Nanobody mutations against a 3-hydroxyacyl-CoA dehydrogenase NAD binding domain

The starting design was a 126-residue nanobody set against a 3-hydroxyacyl-CoA dehydrogenase NAD binding domain-containing protein from leotiomyceta. Structures and binding outcomes were all computed, with nothing measured in the lab.

Target sequence: MSMIKTVGIVGTGVIGASWTGLFLARGLRVVVSDPASGSGQKLDKYLKTIWPDLKKIGLAPGASLDNYQFVGASLKDHYSKVDFVQEVSLTVSIF

Starting design: QVQLVESGGGLVQPGGSLRLSCAASGSISSINVRGWYRQAPGKQRELVAHIALDLPPDYADSVKGRFTISRDNAKNTVYLQMNSLKPEDTAVYYCNEASILDALLSSLGLKAYGSWGQGTQVTVSS

Backbone model:
């Protein structure tokens, strides 16, 4: 089992933004992209709004909202920042 | 307890449009996710669309560009505008309200989490 430290997320809709919050709560770093105008600001506001509820679920050591970075429209120029992306299916295969 | 009531389903020809409504009674946390799912005969329930706070909505790939989720906070109601309907859109459509975690788990098809309406039938035929 590989150790994942940094996860790349494409898209800041409800699903992408919510997974970003959950990965941050687990102590991971997250690099996030979205081509839509204003998406970084909406993501930041969303994460700050949901963080108190994520605290109620429990935070891993080192978990912080400071651990994400919105990188603009694409992850292409930022893959070196992602330690690696374990293929983590959004299905039951991650159990 | 939140009660959800869907309306607006029916029979429509291919290429037609329908607008589904999901009225909620009771209090919903402002950070909770509202959504539409559908289940066709013999298939698993699948996410159609989510809306939460002022984030851009999510859509299933099969409906992008054709369906639009929206919200009217004054009426505590969520809508699904369905345009350019196809026979494969035939299903029972369910609205859902859930916590963030429960909405993500429901979108994966694991179990039905959160509050659900009883469903409204959409049939696209002939």

Numbering ran sequentially along each chain, with no antibody scheme, and residues belong to the binder unless marked as the target's. CDR2 gathered around target V14, with D58 hydrogen bonding to the backbone there and D54 forming a salt bridge with target K45. In CDR1, I31 rested on target I50 and D53, while in CDR3, I100 and L104 lay along the target helix carrying S18. This design served as the current lead.

The first design combined I31V, P56D, D58S and L110F. I31 had touched target I50 and D53, P56 had grazed the target's T12 to V14 stretch and K42, D58 had bonded to the target backbone at V14 and I15, and L110 had no steady contact. The predicted outcome against the current lead was a loss. D56 formed a salt bridge with target K42, but V31 met only target T49, and S58 lost the bond to target I15. The shorter side chains may have cost more than the bridge returned, and the set was dropped.

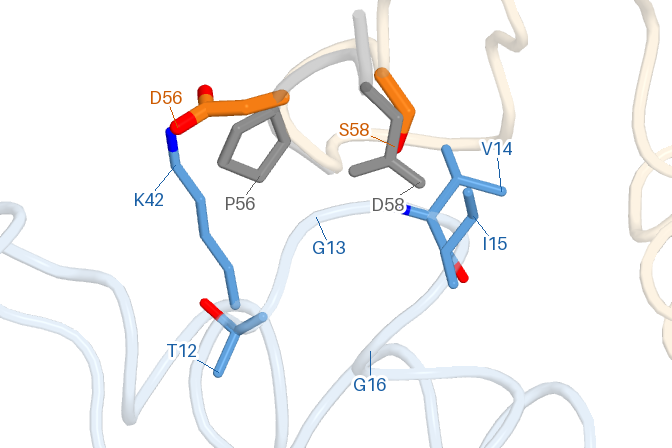
D58S and P56D near target V14, I15 and K42, with old side chains gray, new ones orange and target residues blue. Dashes in these pictures mark polar contacts in a single prediction; some don't hold up in repeat predictions, and the text doesn't count them.

Next came H50A, P56L, P57S and L104W. H50 had rested on target V14, P56 and P57 had contributed little contact, and L104 had touched target I15, S18, W19 and L22. Predicted affinity exceeded that of the current lead, and all four mutations were carried forward. The pose shifted: L56 lay against target V14, K42 and Y46, W104 covered target W19, L22 and F23, and S30 hydrogen bonded to target D53, while D54 lost its salt bridge. Fuller hydrophobic packing probably helped, though this design could not separate the contributions.

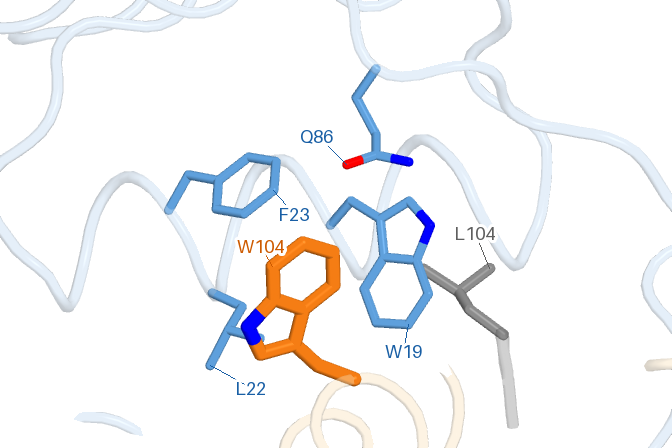
L104W beside target W19, L22 and F23, with the old binder laid onto the new pose.

A50H, S107T and A112V followed. A50 had touched target V14, S107 had no steady partner, and A112 had brushed target F95. The modelled hold on the target tightened, making this the current lead. The restored H50 reached target V14 and I15, T107 met target W19, and V112 still only brushed target F95. Added coverage of that helix was a plausible reason.

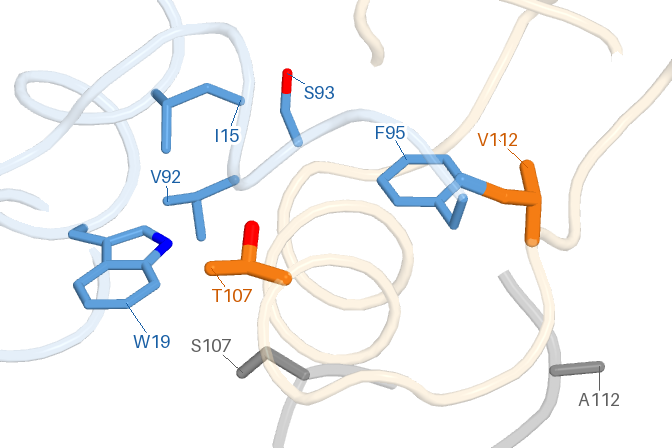
S107T and A112V near target W19 and F95.

A103M replaced a CDR3 alanine that had only skimmed target I15. The outcome was a predicted gain in binding, and the mutation joined the current lead. M103 settled against target W19, suggesting that the long, flexible, nonpolar side chain reached an aromatic surface that alanine could not.

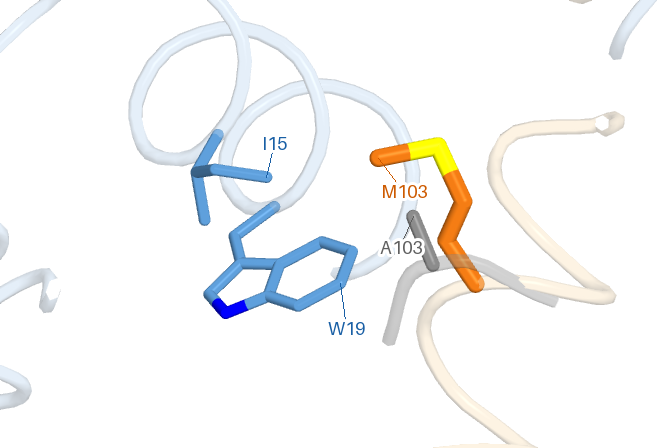
A103M beside target I15 and W19.

L56P returned proline to where leucine had contacted target V14, K42 and Y46. It made predicted binding much weaker and was discarded. P56 made only glancing contacts, and the pose shifted, restoring the starting salt bridge between D54 and target K45 but breaking the bonds from S30 to target D53. Leucine therefore appeared to support the whole arrangement, beyond its own packing.

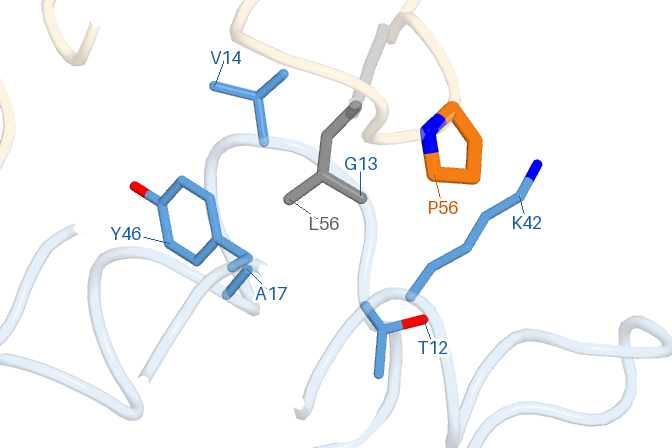
L56P near target V14, K42 and Y46.

Another design carried L55A, L56Y, S106I and Y113P. L55 had leaned on target K45 and Y46, L56 on target V14, K42 and Y46, and Y113 on target I94, while S106 had grazed target F95. The computed result against the current lead was a large loss. Y56 spread more widely and bonded to the backbone of target L43, and I106 reached target I94. However, A55 kept only a backbone bond to target K42 and P113 lost contact, so lost side-chain packing may have outweighed the additions.

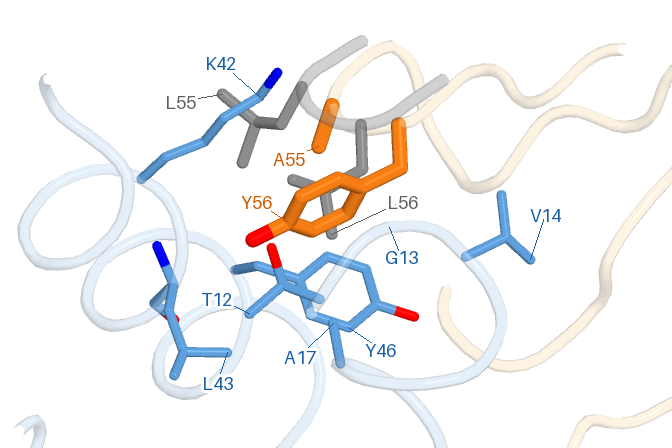
L56Y and L55A near target V14, K42, L43 and Y46.

S30K, I31S and L55F were tried together. S30 had bonded to target D53, I31 had nestled among target I50, D53, L54 and I57, and L55 had touched target K45 and Y46. Expected affinity trailed that of the current lead. K30 only brushed target T49, forming no salt bridge. S31 bonded to target D53 but left target L54 and I57, and F55 added target K42. A poorer CDR1 fit was one likely cause.

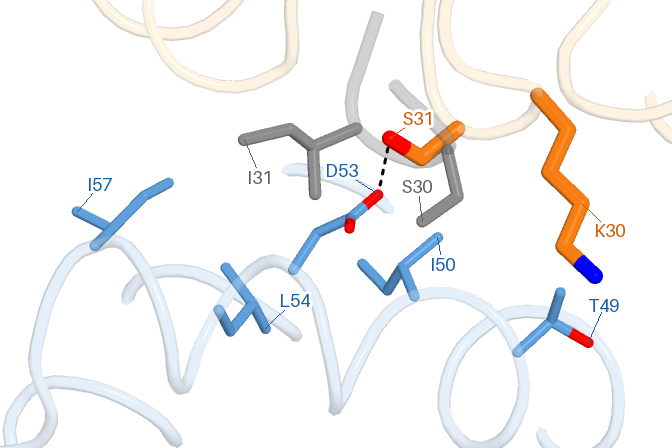
I31S and S30K near target I50, D53, L54 and I57.

Y59D put an acid in place of a tyrosine that had lightly touched target L90. The predicted hold was about the same, so the current lead stood. D59 remained just as peripheral, which probably explained the tolerance, although L56 lost contact with target V14.

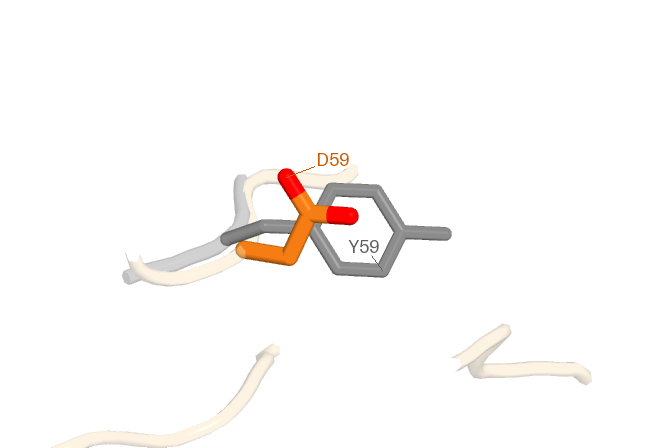
Y59D, with no target residue close enough to be drawn.

I31Y enlarged the residue seated among target I50, D53, L54 and I57. The outcome was a large loss of predicted binding, and it was not kept. Y31 touched only target T49 and D53, and S30 lost its bonds to target D53. The ring seemed too bulky for a site that suited a compact aliphatic side chain.

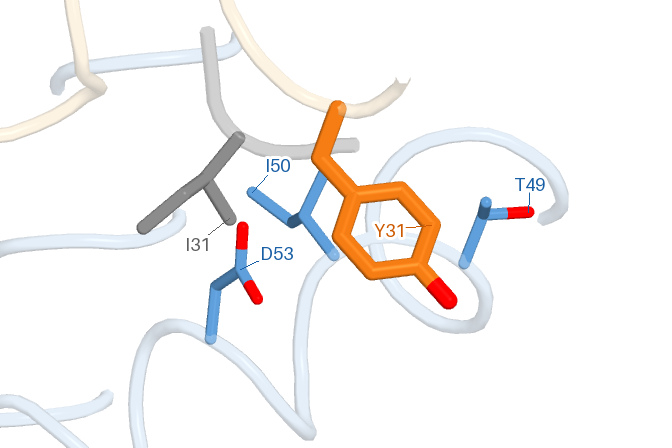
I31Y near target T49, I50 and D53, with the old binder laid onto the new pose.

G109R changed a CDR3 glycine with no steady target contact. Modelled binding became weaker, and glycine stayed. R109 found no steady partner either, so the contacts did not explain the result.

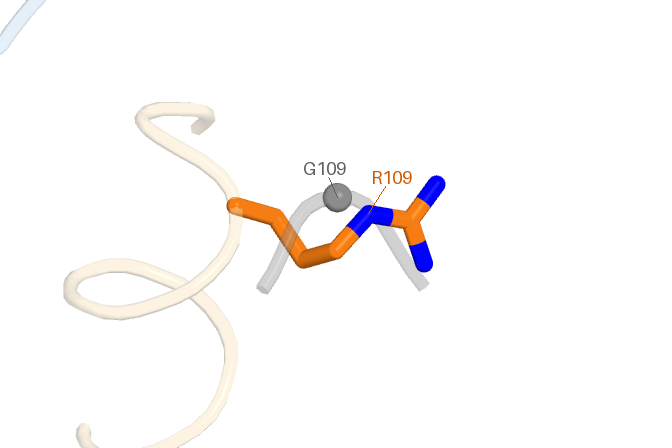
G109R, with the old binder laid onto the new pose and no target residue close enough to be drawn.

The next design combined D58V, I100V, W104F and T107N. D58 had bonded to the backbone of target V14, I100 had touched target S18 and L22, and both W104 and T107 had lain on target W19. Against the current lead, the prediction was a large loss. No reliable placement emerged, leaving no contacts to read. Removing a hydrogen bond acceptor while trimming hydrophobic side chains may have undermined both loops.

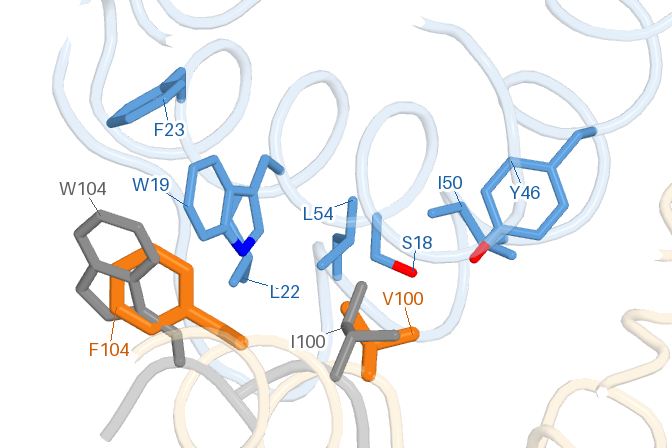
I100V and W104F near target S18, W19, L22 and F23.

V33L, H50Y and D58I altered three residues that had all touched target V14. Predicted affinity fell far below that of the current lead, and the complex could not be modelled with confidence. Crowding around target V14 and loss of the D58 hydrogen bond were both possible causes.

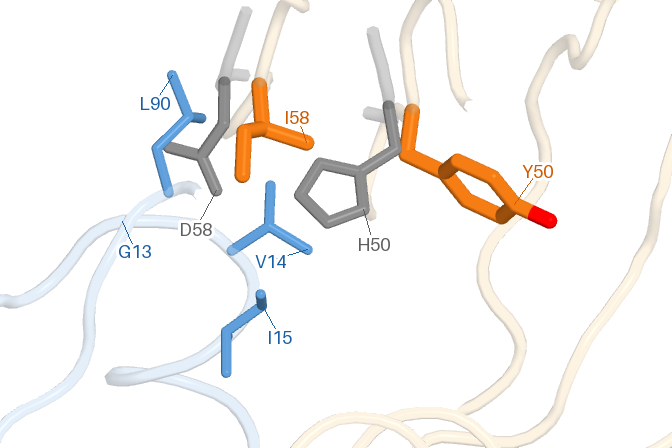
D58I and H50Y near target G13, V14, I15 and L90.

D58E lengthened the acid that had touched target G13, V14 and L90 and bonded to the V14 backbone. The computed hold was essentially unchanged, and D58 was retained. E58 kept those contacts and added a bond to the backbone of target I15. Either carboxylate could presumably accept hydrogen bonds from the exposed amides at the start of this helix.

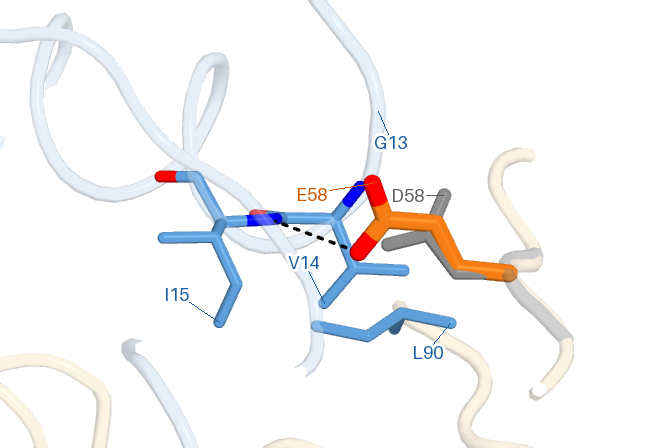
D58E beside target G13, V14, I15 and L90.

L53E charged a position that had rested on target Y46 and T49. The outcome was a predicted loss of binding, so leucine stayed. E53 kept those neighbours and added target I50, but the pose shifted, costing S30 its backbone bond to target D53 and I31 its contact with target I57. A carboxylate probably suited this largely uncharged patch poorly.

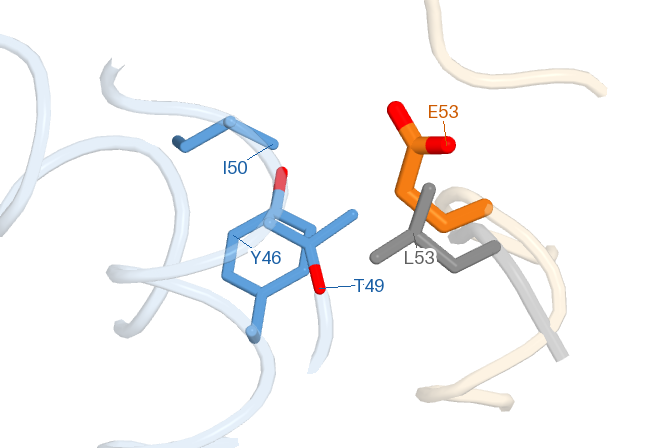
L53E beside target Y46, T49 and I50.

I31E, L55T, D58E and I100H came as a set. I31 had sat by target I50 and D53, L55 on target K45 and Y46, D58 at the target V14 backbone, and I100 on target S18 and L22. The set made predicted binding much weaker than the current lead's. E31 lay close to the like-charged target D53, and S30 lost its bonds there. T55 left target Y46, while H100 bonded to it. Repulsion was a reasonable suspect, and D58E, neutral alone, an unlikely one.

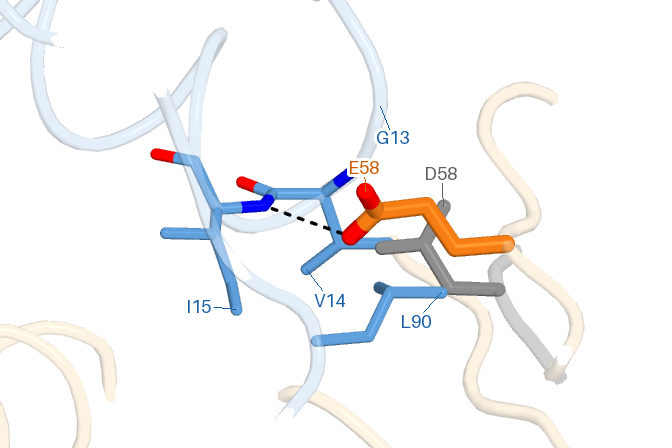
D58E with target G13, V14, I15 and L90.

L53Y, L55F and T107S replaced residues that had touched target Y46 and T49, target K45 and Y46, and target W19, respectively. The modelled comparison with the current lead showed a loss. Y53 bonded to target D53, F55 added target T49, and S107 stayed on target W19. Yet S30 lost its backbone bond and I31 left target I57, suggesting that the larger rings displaced CDR1.

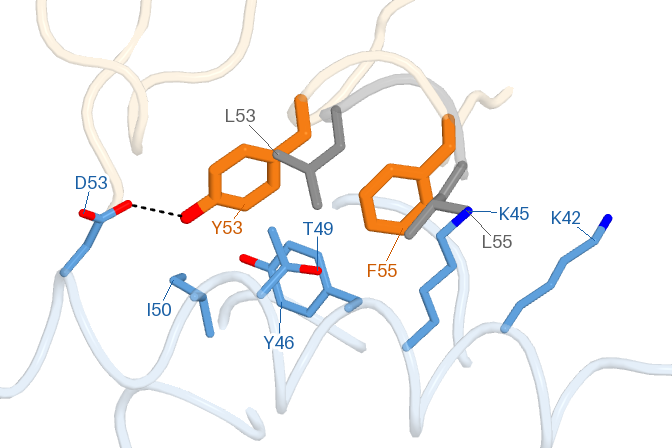
L53Y and L55F near target K45, Y46, T49 and D53.

S29Y, L56Y and I100T were also tested. S29 had bonded to target D53, L56 had touched target V14, K42 and Y46, and I100 had touched target S18 and L22. Predicted affinity was below that of the current lead. Y56 again bonded to the backbone of target L43, but T100 left target L22, and neither Y29 nor S30 bonded to target D53. Losing those CDR1 bonds may have contributed.

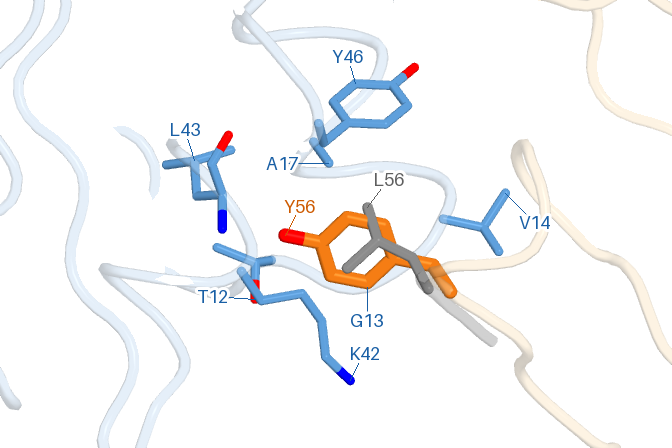
L56Y near target V14, K42, L43 and Y46.

H50E, A52N, L55N and D58V recast CDR2. H50, A52 and D58 had all contacted target V14, while A52 and L55 had touched target Y46. The expected hold was far looser than the current lead's, and no dependable pose was found. Polar groups on a hydrophobic patch, together with valine in place of a hydrogen bond acceptor, probably inverted the chemistry this site favored.

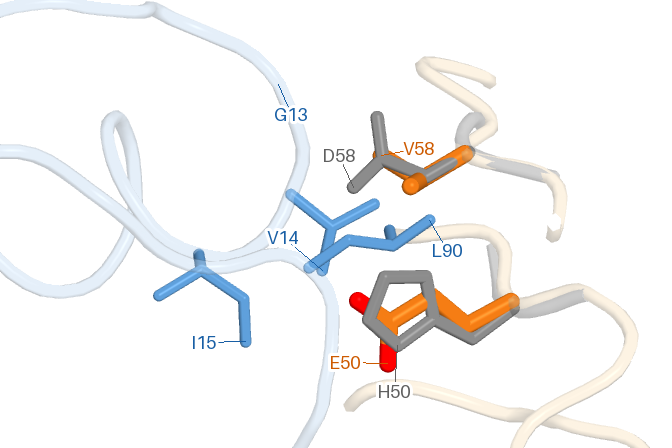
D58V and H50E near target G13, V14, I15 and L90, with the variant laid onto the earlier design's pose.

The best design overall was the lead established by A103M, which also carried P56L, P57S, L104W, S107T and A112V. It had a confidently modelled interface and was predicted to bind far better than the start.

Final design: QVQLVESGGGLVQPGGSLRLSCAASGSISSINVRGWYRQAPGKQRELVAHIALDLLSDYADSVKGRFTISRDNAKNTVYLQMNSLKPEDTAVYYCNEASILDMWLSTLGLKVYGSWGQGTQVTVSS

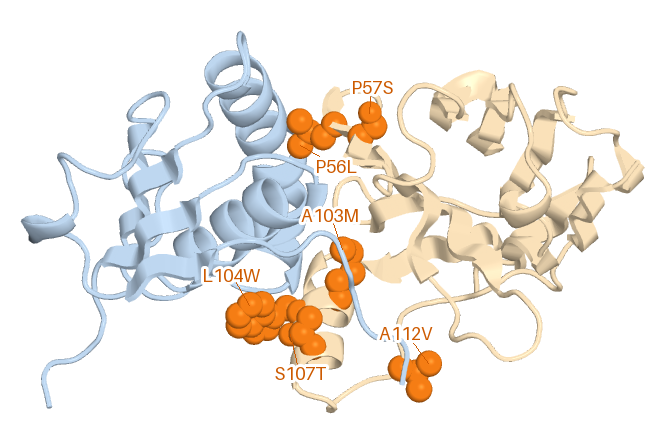
The whole final complex, with the target pale blue, the binder pale orange and side chains that differ from the start as orange spheres.

The predictions favored hydrophobic coverage of three target patches. Target W19, L22 and F23 took M103, W104, T107 and I100. The surface around target V14 and Y46 took L53, L55 and L56, alongside V33, H50 and A52. Target I50, L54 and I57 took the compact I31. Single mutations supported I31, L53, L56 and M103, whereas evidence for the others came from combinations.

The favored polar contacts were small serines at 29 and 30 bonding to target D53, and an acid at 58, either D or E, bonding to the backbone of target V14. Every design without that acid fared worse, though each carried other mutations. The predictions argued against tyrosine at 31, proline at 56, arginine at 109 and acids at 53 or, less certainly, 31. New salt bridges or hydrogen bonds brought no predicted gain in designs that also loosened CDR1 from the helix around target D53.